Reading a binder's interface on a bacteriocin immunity protein

The binder covers a patch where two helices of the target meet across a short loop. The patch is mixed: a greasy leucine and a tyrosine ring sit among acidic side chains on one side and basic ones on the other. The target is a bacteriocin immunity protein from Companilactobacillus, one of a family that protects bacteria from bacteriocins. The binder is a minibinder of 88 residues.

Structures and outcomes alike are computed, not measured: a model builds each interface, and the effect on binding is predicted from it.

Target sequence: MRKKNRLELLNLIDDVMSDTEGTSLIPVLEAFRTKIIAGYDNGALLDKMYYNIQHISLKDRNVNSDRIYDLLQFIDKSNVWHDLGKHLVKSR

Starting design: GSLYSSLEEMIREIEKAIEKYLKEPDFEGFKKFVEEIAESAGLPAHDVGFLNWLLKNAKIELEQGEDPEIYANILDKVAAFLERRAAQ

The predicted pose of the binder on its target:
Amino acid sequence: MRKKNRLELLNLIDDVMSDTEGTSLIPVLEAFRTKIIAGYDNGALLDKMYYNIQHISLKDRNVNSDRIYDLLQFIDKSNVWHDLGKHLVKSR
Amino acid sequence: GSLYSSLEEMIREIEKAIEKYLKEPDFEGFKKFVEEIAESAGLPAHDVGFLNWLLKNAKIELEQGEDPEIYANILDKVAAFLERRAAQ
């Protein structure tokens, strides 16, 4: 991931954490934030972060932030770039 | 069309829906109800995208055998989302 995109990802994580203080999402986002600061931002990490946010958002009634969607859209965009981005339509 | 005319009406309908969908789970009816709320609130495309994300993930979790309480959790989020938007 490019340095500019990593900074934007960290900003989006911080925004969501600010909206979701005191919830079970916080320790999870802190762990991902630490890894991203340390330079771990490959597609597998981003997919794992996406899944954890999805799962916790549905399970914890107190996780309420419309900025979660901005973070998820950015993760999807970053994964496309990380995987050399050109998603070809594939039939199953 | 807009079926609901005020935030208060939408919140009351959400509370009724929580009781309804916990008693008789029905994902397709639930999805239509959330879509009606979004339309009645006149939500912009970003907010509609967020609700669609919630609906997609709820379907996946329910298909994996998760507890129907997930309906109530999503409706609580929709209500909180509407209240935050109304305060802006």

The binder meets this patch with its helices 3 and 4 and the loop between them. On the target, Gln54 to Lys59 lie in one helix, Asp60 to Ser65 in the loop, and Asp66 to Leu72 in the next helix. Each round changes the parent, meaning the best design so far. A change is carried forward only if the result is predicted to be better.

1. What does F50S/E61W do on helix 3, where the binder's Phe50 lies against target Tyr69 and its Glu61 hydrogen-bonds to target His55 and rests on target Leu58?
Prediction: affinity is essentially unchanged, and the parent stays. Ser50 still touches Tyr69, while Trp61 reaches target Tyr51, His55 and Leu58 and hydrogen-bonds to Gln54. The larger contact of Trp61 may offset the smaller side chain at 50, but the pair cannot show this.

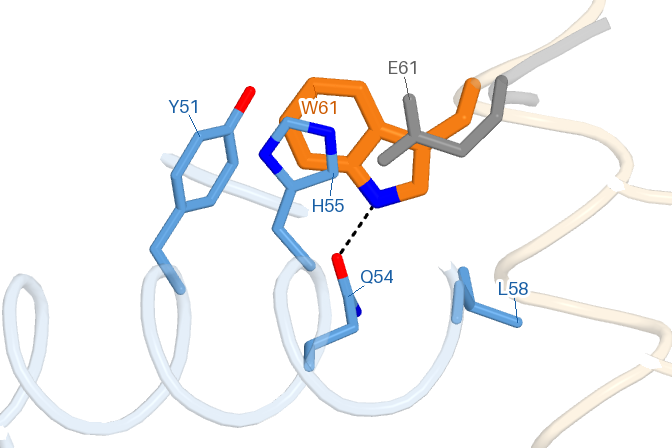
Close-up of E61W, with the old side chain gray, the new one orange, and target Tyr51, Gln54, His55 and Leu58 blue. In every panel, a dashed line is a polar contact in that particular model; the text counts only contacts that most of the models share.

2. What does H46E do at the start of helix 3, where the binder's His46 packs against target Tyr69 and Asp70 and hydrogen-bonds to Asp70?
Prediction: affinity is lower, and the parent stays. The model finds no dependable placement for the variant, so its new contacts cannot be read. A likely reason is charge: glutamate brings a negative side chain to a spot beside target Asp66 and Asp70.

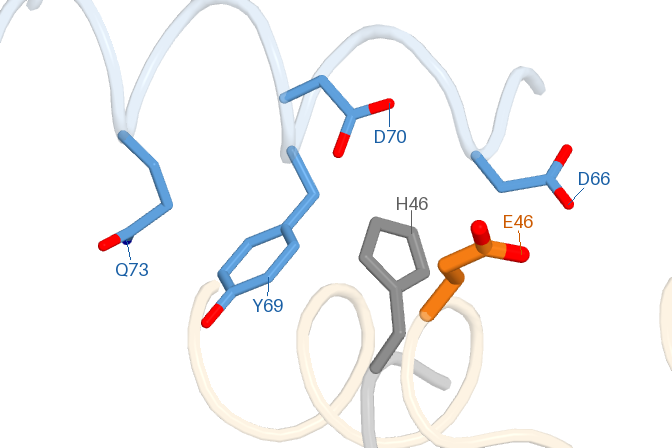
Close-up of H46E, with target Asp66, Tyr69, Asp70 and Gln73.

3. What does K77I do in helix 4, where the side chain of the binder's Lys77 hydrogen-bonds to the backbone of target Ser57, Asp60 and Val63 and also packs on Ser57?
Prediction: the variant is expected to be a weaker binder, so the parent is kept. Its interface is not modelled with confidence. Isoleucine has no polar group in its side chain, so it cannot replace those hydrogen bonds, which probably contributes to the loss.

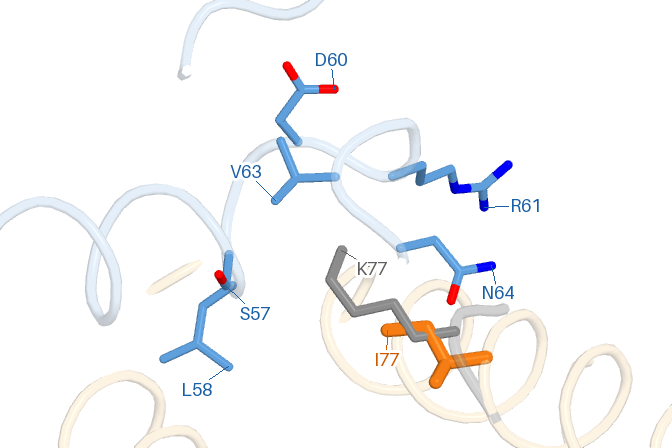
Close-up of K77I, with target Ser57, Leu58, Asp60, Arg61, Val63 and Asn64.

4. What does L54V/D76E do, when the binder's Leu54 only grazes target Leu58 and its Asp76 forms a salt bridge with target Arg61?
Prediction: the pair underperforms the parent in silico and is dropped. No reliable pose emerges, so the contacts do not explain the result. Glutamate keeps the negative charge of aspartate, so loss of charge is not the answer, and the round cannot say which change matters.

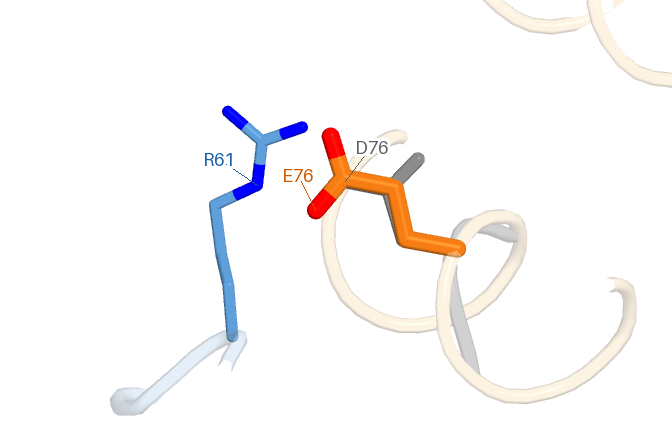
Close-up of D76E laid onto the parent's pose, with target Arg61.

5. What does G49R/N57Q do on helix 3, where the binder's Gly49 lightly touches target Tyr69 and its Asn57 hydrogen-bonds to and packs on target Gln54?
Prediction: the complex is destabilized, and the parent remains. The variant's pose is too uncertain to reveal new contacts. Both new side chains are longer than the old ones, so crowding is possible, but the two effects cannot be separated.

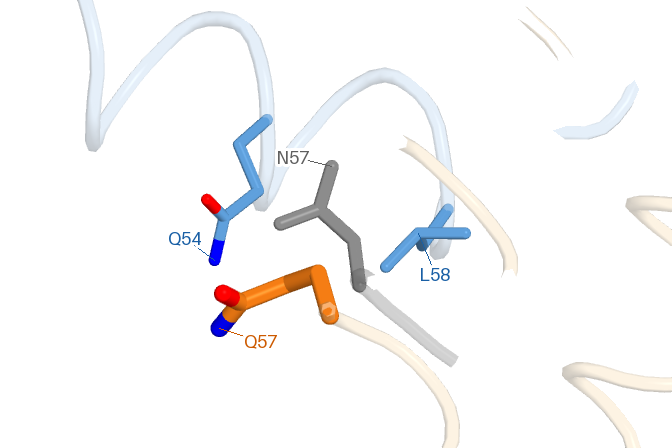
Close-up of N57Q laid onto the parent's pose, with target Gln54 and Leu58.

6. What does L54F do, given that the binder's Leu54 makes only slight contact with target Leu58?
Prediction: affinity decreases, and the parent stands. The model does not settle on a trustworthy interface. Phenylalanine is just as greasy but bulkier, so size, rather than polarity, is the likelier problem.

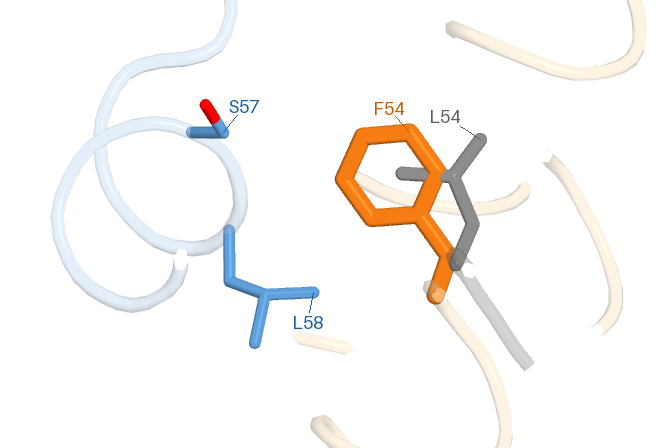
Close-up of L54F, with target Ser57 and Leu58.

7. What does E61Y/K77G do, when the binder's Glu61 hydrogen-bonds to target His55 and packs on target Leu58, and the side chain of its Lys77 hydrogen-bonds to the backbone of target Ser57, Asp60 and Val63?
Prediction: the pair is on a par with the parent, which is retained. The binder shifts on the target. Tyr61 now only skims His55 and Leu58, and Gly77 comes just within reach of target Asn64. The binder's Trp53 gains a hydrogen bond to Gln54 and contact with Leu58, while its Glu66 loses a salt bridge with target Lys59. The contacts do not clearly explain why the balance comes out even.

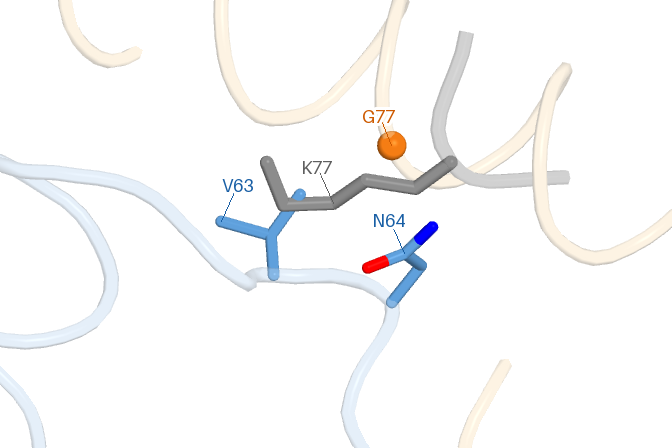
Close-up of K77G, with the old binder laid onto the new pose and target Val63 and Asn64 shown.

8. What does I70T/N73T do at the start of helix 4, where the binder's Ile70 packs on target Leu58, and its Asn73 packs on target Arg61 and hydrogen-bonds through its side chain to the backbone of Leu58?
Prediction: affinity is much higher, and this variant becomes the parent. Thr70 still rests on Leu58, and Thr73 now hydrogen-bonds to Arg61 while packing on it. Nearby, the binder's Phe50 also reaches target Asp66, and its Trp53 touches Leu58. Threonine is small and partly polar, which may suit this mixed spot, but the gain belongs to the pair.

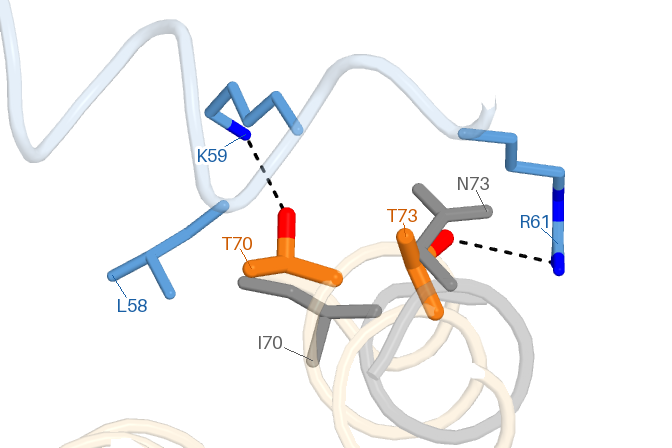
Close-up of I70T and N73T, with target Leu58, Lys59 and Arg61.

9. What does I74E do in the middle of the helix 4 contact, where the binder's Ile74 packs on target Leu58?
Prediction: the variant is expected to be a far weaker binder, and the parent stays. No confident interface is modelled. The probable reason is polarity: glutamate puts a charge where a greasy side chain faces a greasy partner.

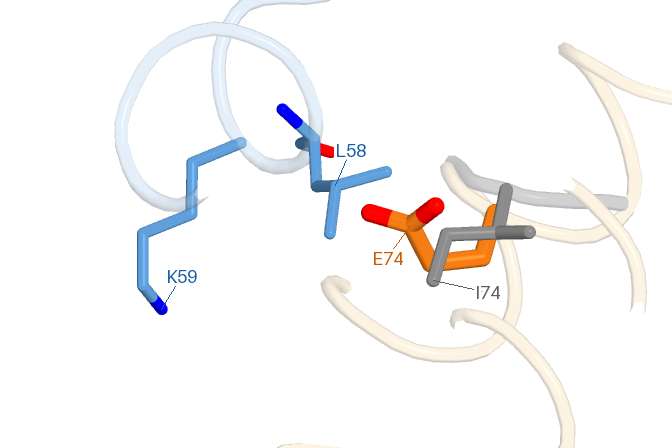
Close-up of I74E laid onto the parent's pose, with target Leu58 and Lys59.

10. What does H46K/T73E do, when the binder's His46 packs on and hydrogen-bonds to target Asp70, and its Thr73 does the same with target Arg61?
Prediction: affinity falls sharply, and the parent is kept. The model gives no dependable pose. Each new charge is opposite to that of the old residue's partner, so simple charge matching does not explain the loss, and neither change can be blamed alone.

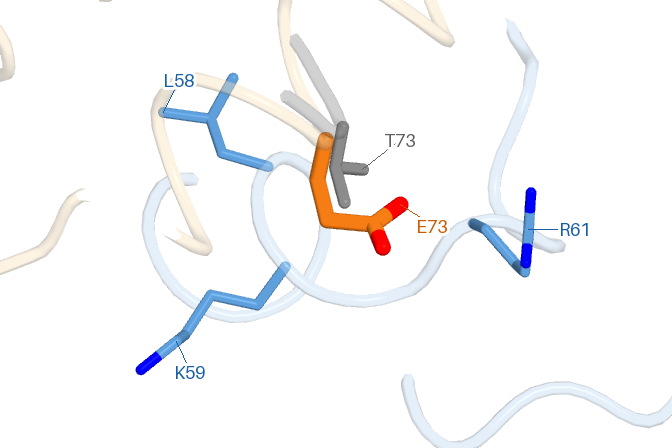
Close-up of T73E, with target Leu58, Lys59 and Arg61.

11. What does R85F do near the end of helix 4, where the binder's Arg85 forms a salt bridge with target Asp66?
Prediction: the complex is strongly destabilized, so the parent remains. Phe85 holds no lasting contact with the target. Phenylalanine carries no charge to pair with Asp66, which likely accounts for at least part of the loss.

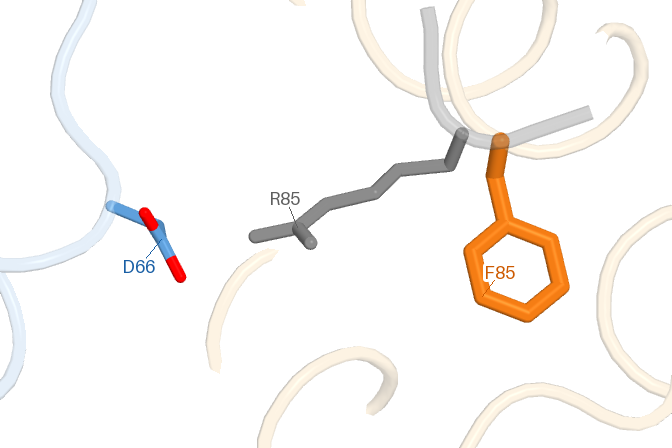
Close-up of R85F, with target Asp66.

12. What does F50Y/D76I do, when the binder's Phe50 packs on target Asp66 and Tyr69, and its Asp76 forms a salt bridge with target Arg61?
Prediction: affinity is lower, and the parent stays. Tyr50 keeps both of Phe50's contacts, while Ile76 packs on Arg61 without a salt bridge. The binder's Trp53 also loses contact with target Gln54 and Leu58, though its Asn57 and Glu66 gain contacts. Losing the charge opposite Arg61 may be the cost, but the changes are not tested apart here.

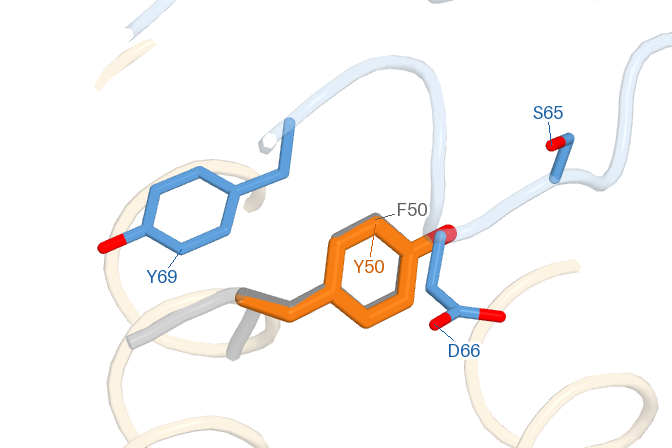
Close-up of F50Y, with target Ser65, Asp66 and Tyr69.

13. What does H46R do, where the binder's His46 packs on and hydrogen-bonds to target Asp70?
Prediction: the variant outperforms the parent in silico and replaces it. Arg46 forms salt bridges with both Asp66 and Asp70, and its side chain hydrogen-bonds to the backbone of Asp66. The binder's Arg84 also gains a salt bridge with Asp66. A positive side chain between two acids is the likely advantage.

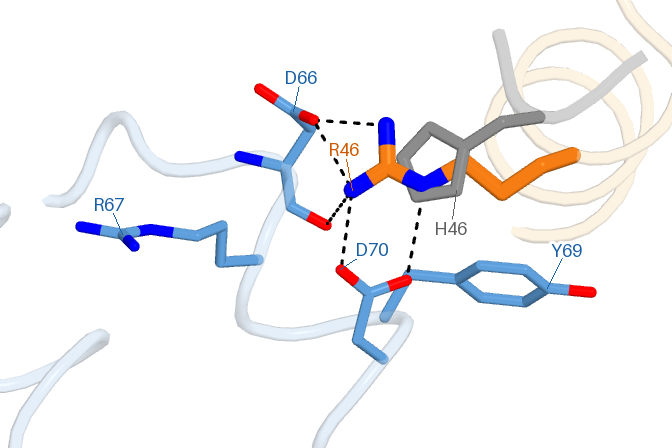
Close-up of H46R, with target Asp66, Arg67, Tyr69 and Asp70.

14. What does F50Y do by itself, with the binder's Phe50 packed on target Asp66 and Tyr69?
Prediction: affinity increases, and this variant is the new parent. Tyr50 touches the same two residues, so the contacts do not explain the gain. Tyrosine keeps the aromatic ring and adds a polar hydroxyl, which may suit a site that is part ring and part acid.

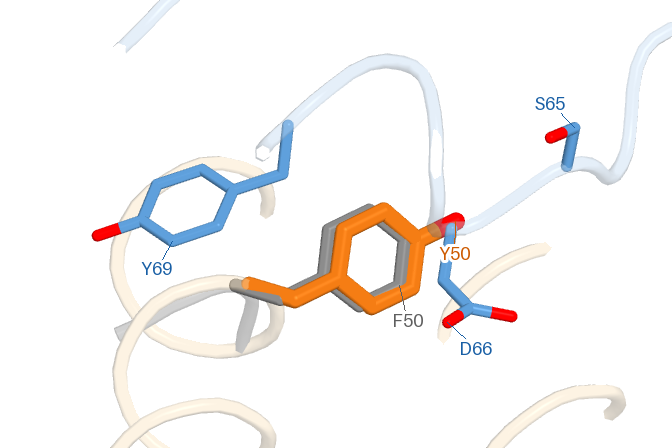
Close-up of F50Y, with target Ser65, Asp66 and Tyr69.

15. What does Y50L do, now that the binder's Tyr50 packs on target Asp66 and Tyr69?
Prediction: the variant is expected to be a much weaker binder, and the parent stays. Leu50 still touches both residues, but the binder's Arg46 loses its salt bridge with Asp66, and its Asp67 loses one with target Lys59. Leucine lacks an aromatic ring to set against Tyr69, a plausible part of the cause.

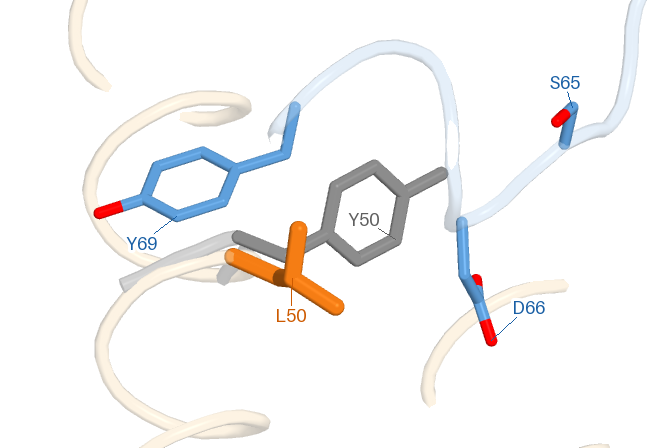
Close-up of Y50L, with target Ser65, Asp66 and Tyr69.

16. What does A86V do near the end of helix 4, where the binder's Ala86 has no lasting contact with the target?
Prediction: affinity is practically the same, and the parent is kept. Val86 makes no steady contact either, which fits the flat result.

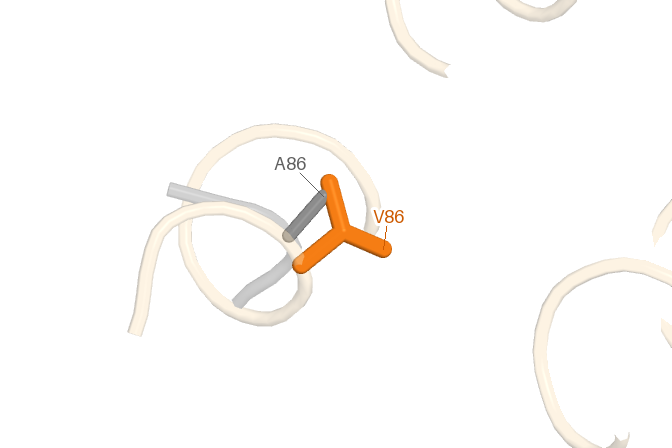
Close-up of A86V, with no target residue close enough to be drawn.

17. What does R46W do, when the binder's Arg46 forms salt bridges with target Asp66 and Asp70 and its side chain hydrogen-bonds to the backbone of Asp66?
Prediction: affinity drops steeply, and the parent stands. Trp46 still packs on Asp66, but the salt bridges and the hydrogen bond are gone. Tryptophan is large but uncharged, so it probably cannot make up for the lost pairing with two acids.

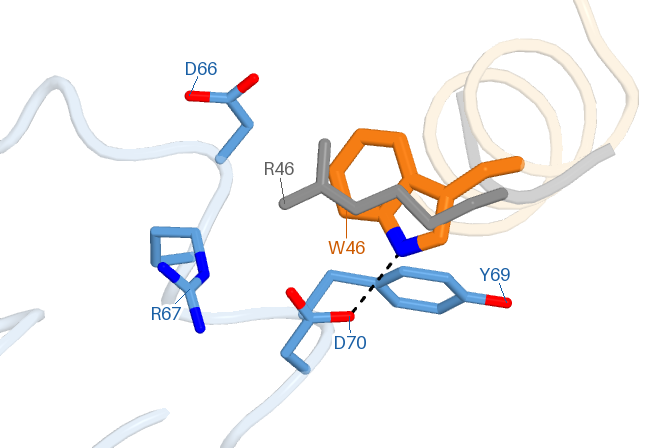
Close-up of R46W, with target Asp66, Arg67, Tyr69 and Asp70.

18. What does N57H/D76I do, when the binder's Asn57 packs on target Leu58 and its Asp76 forms a salt bridge with target Arg61?
Prediction: the pair performs far below the parent and is dropped. His57 gains a hydrogen bond to target Gln54 and packs on it as well as on Leu58. Ile76 packs on Arg61 but cannot pair with its charge, a likely cost even though the binder's Glu69 picks up a salt bridge there. The share owed to N57H stays unknown.

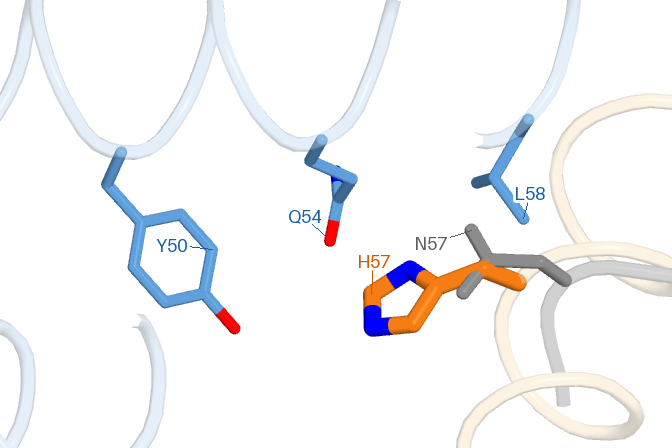
Close-up of N57H, with target Tyr50, Gln54 and Leu58.

19. What does R84F do in helix 4, where the binder's Arg84 forms a salt bridge with target Asp66 and its side chain hydrogen-bonds to the backbone of target Asn64?
Prediction: the complex is greatly destabilized, and the parent stays. Phe84 has no stable contact with the target. Its side chain offers neither charge nor a hydrogen bond, which likely explains much of the loss.

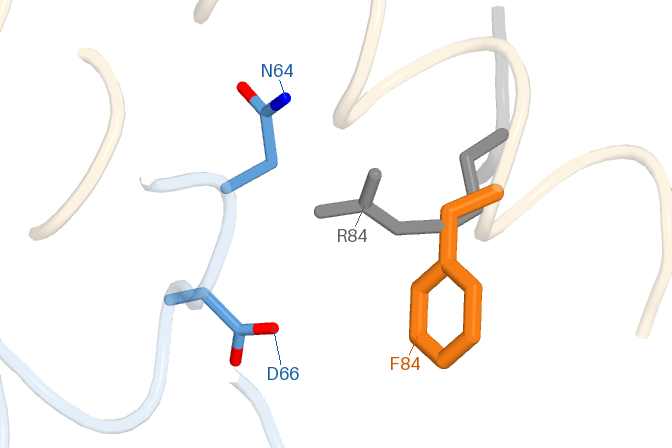
Close-up of R84F, with target Asn64 and Asp66.

The best design is therefore the parent from round 14. It carries H46R, F50Y, I70T and N73T, and its predicted affinity is far higher than that of the starting design.

Final design: GSLYSSLEEMIREIEKAIEKYLKEPDFEGFKKFVEEIAESAGLPARDVGYLNWLLKNAKIELEQGEDPETYATILDKVAAFLERRAAQ

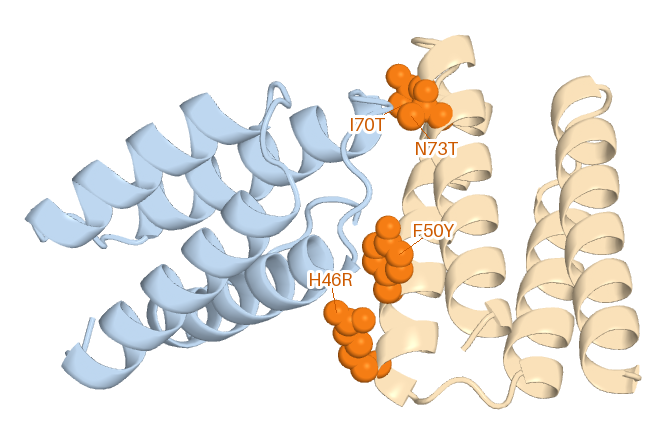
The whole final complex, with the target pale blue, the binder pale orange, and the side chains that differ from the start as orange spheres.

What does this target want from a binder? The predictions favor positive side chains around target Asp66 and Asp70. Arginine suits binder position 46, where glutamate and tryptophan each lose; lysine is tried only alongside T73E. Arg84 and Arg85 also face Asp66, and replacing either with phenylalanine is costly.

Against target Tyr69, position 50 favors an aromatic residue, with tyrosine ahead of phenylalanine and leucine far behind. Serine there is neutral, but only in the starting design and together with E61W. Trp53 spans target Gln54, Leu58, Tyr69 and Leu72 in the final model, though no round changes it.

Around target Leu58, position 74 wants a greasy side chain, not a charged one, and position 54 prefers leucine to bulkier phenylalanine. Threonine at 70 and 73 helps as a pair. Near target Arg61, an acid at 76 looks valuable, since both pairs containing D76I lose, but that change is never tested alone. Lys77 is better than isoleucine for reaching the target's backbone, although glycine is tolerated alongside E61Y in a shifted pose.

What should be avoided is negative charge beside the target's acids, charge against Leu58, and uncharged replacements for the arginines that face Asp66. Position 86, away from the contact, offers little to gain from the one change tried.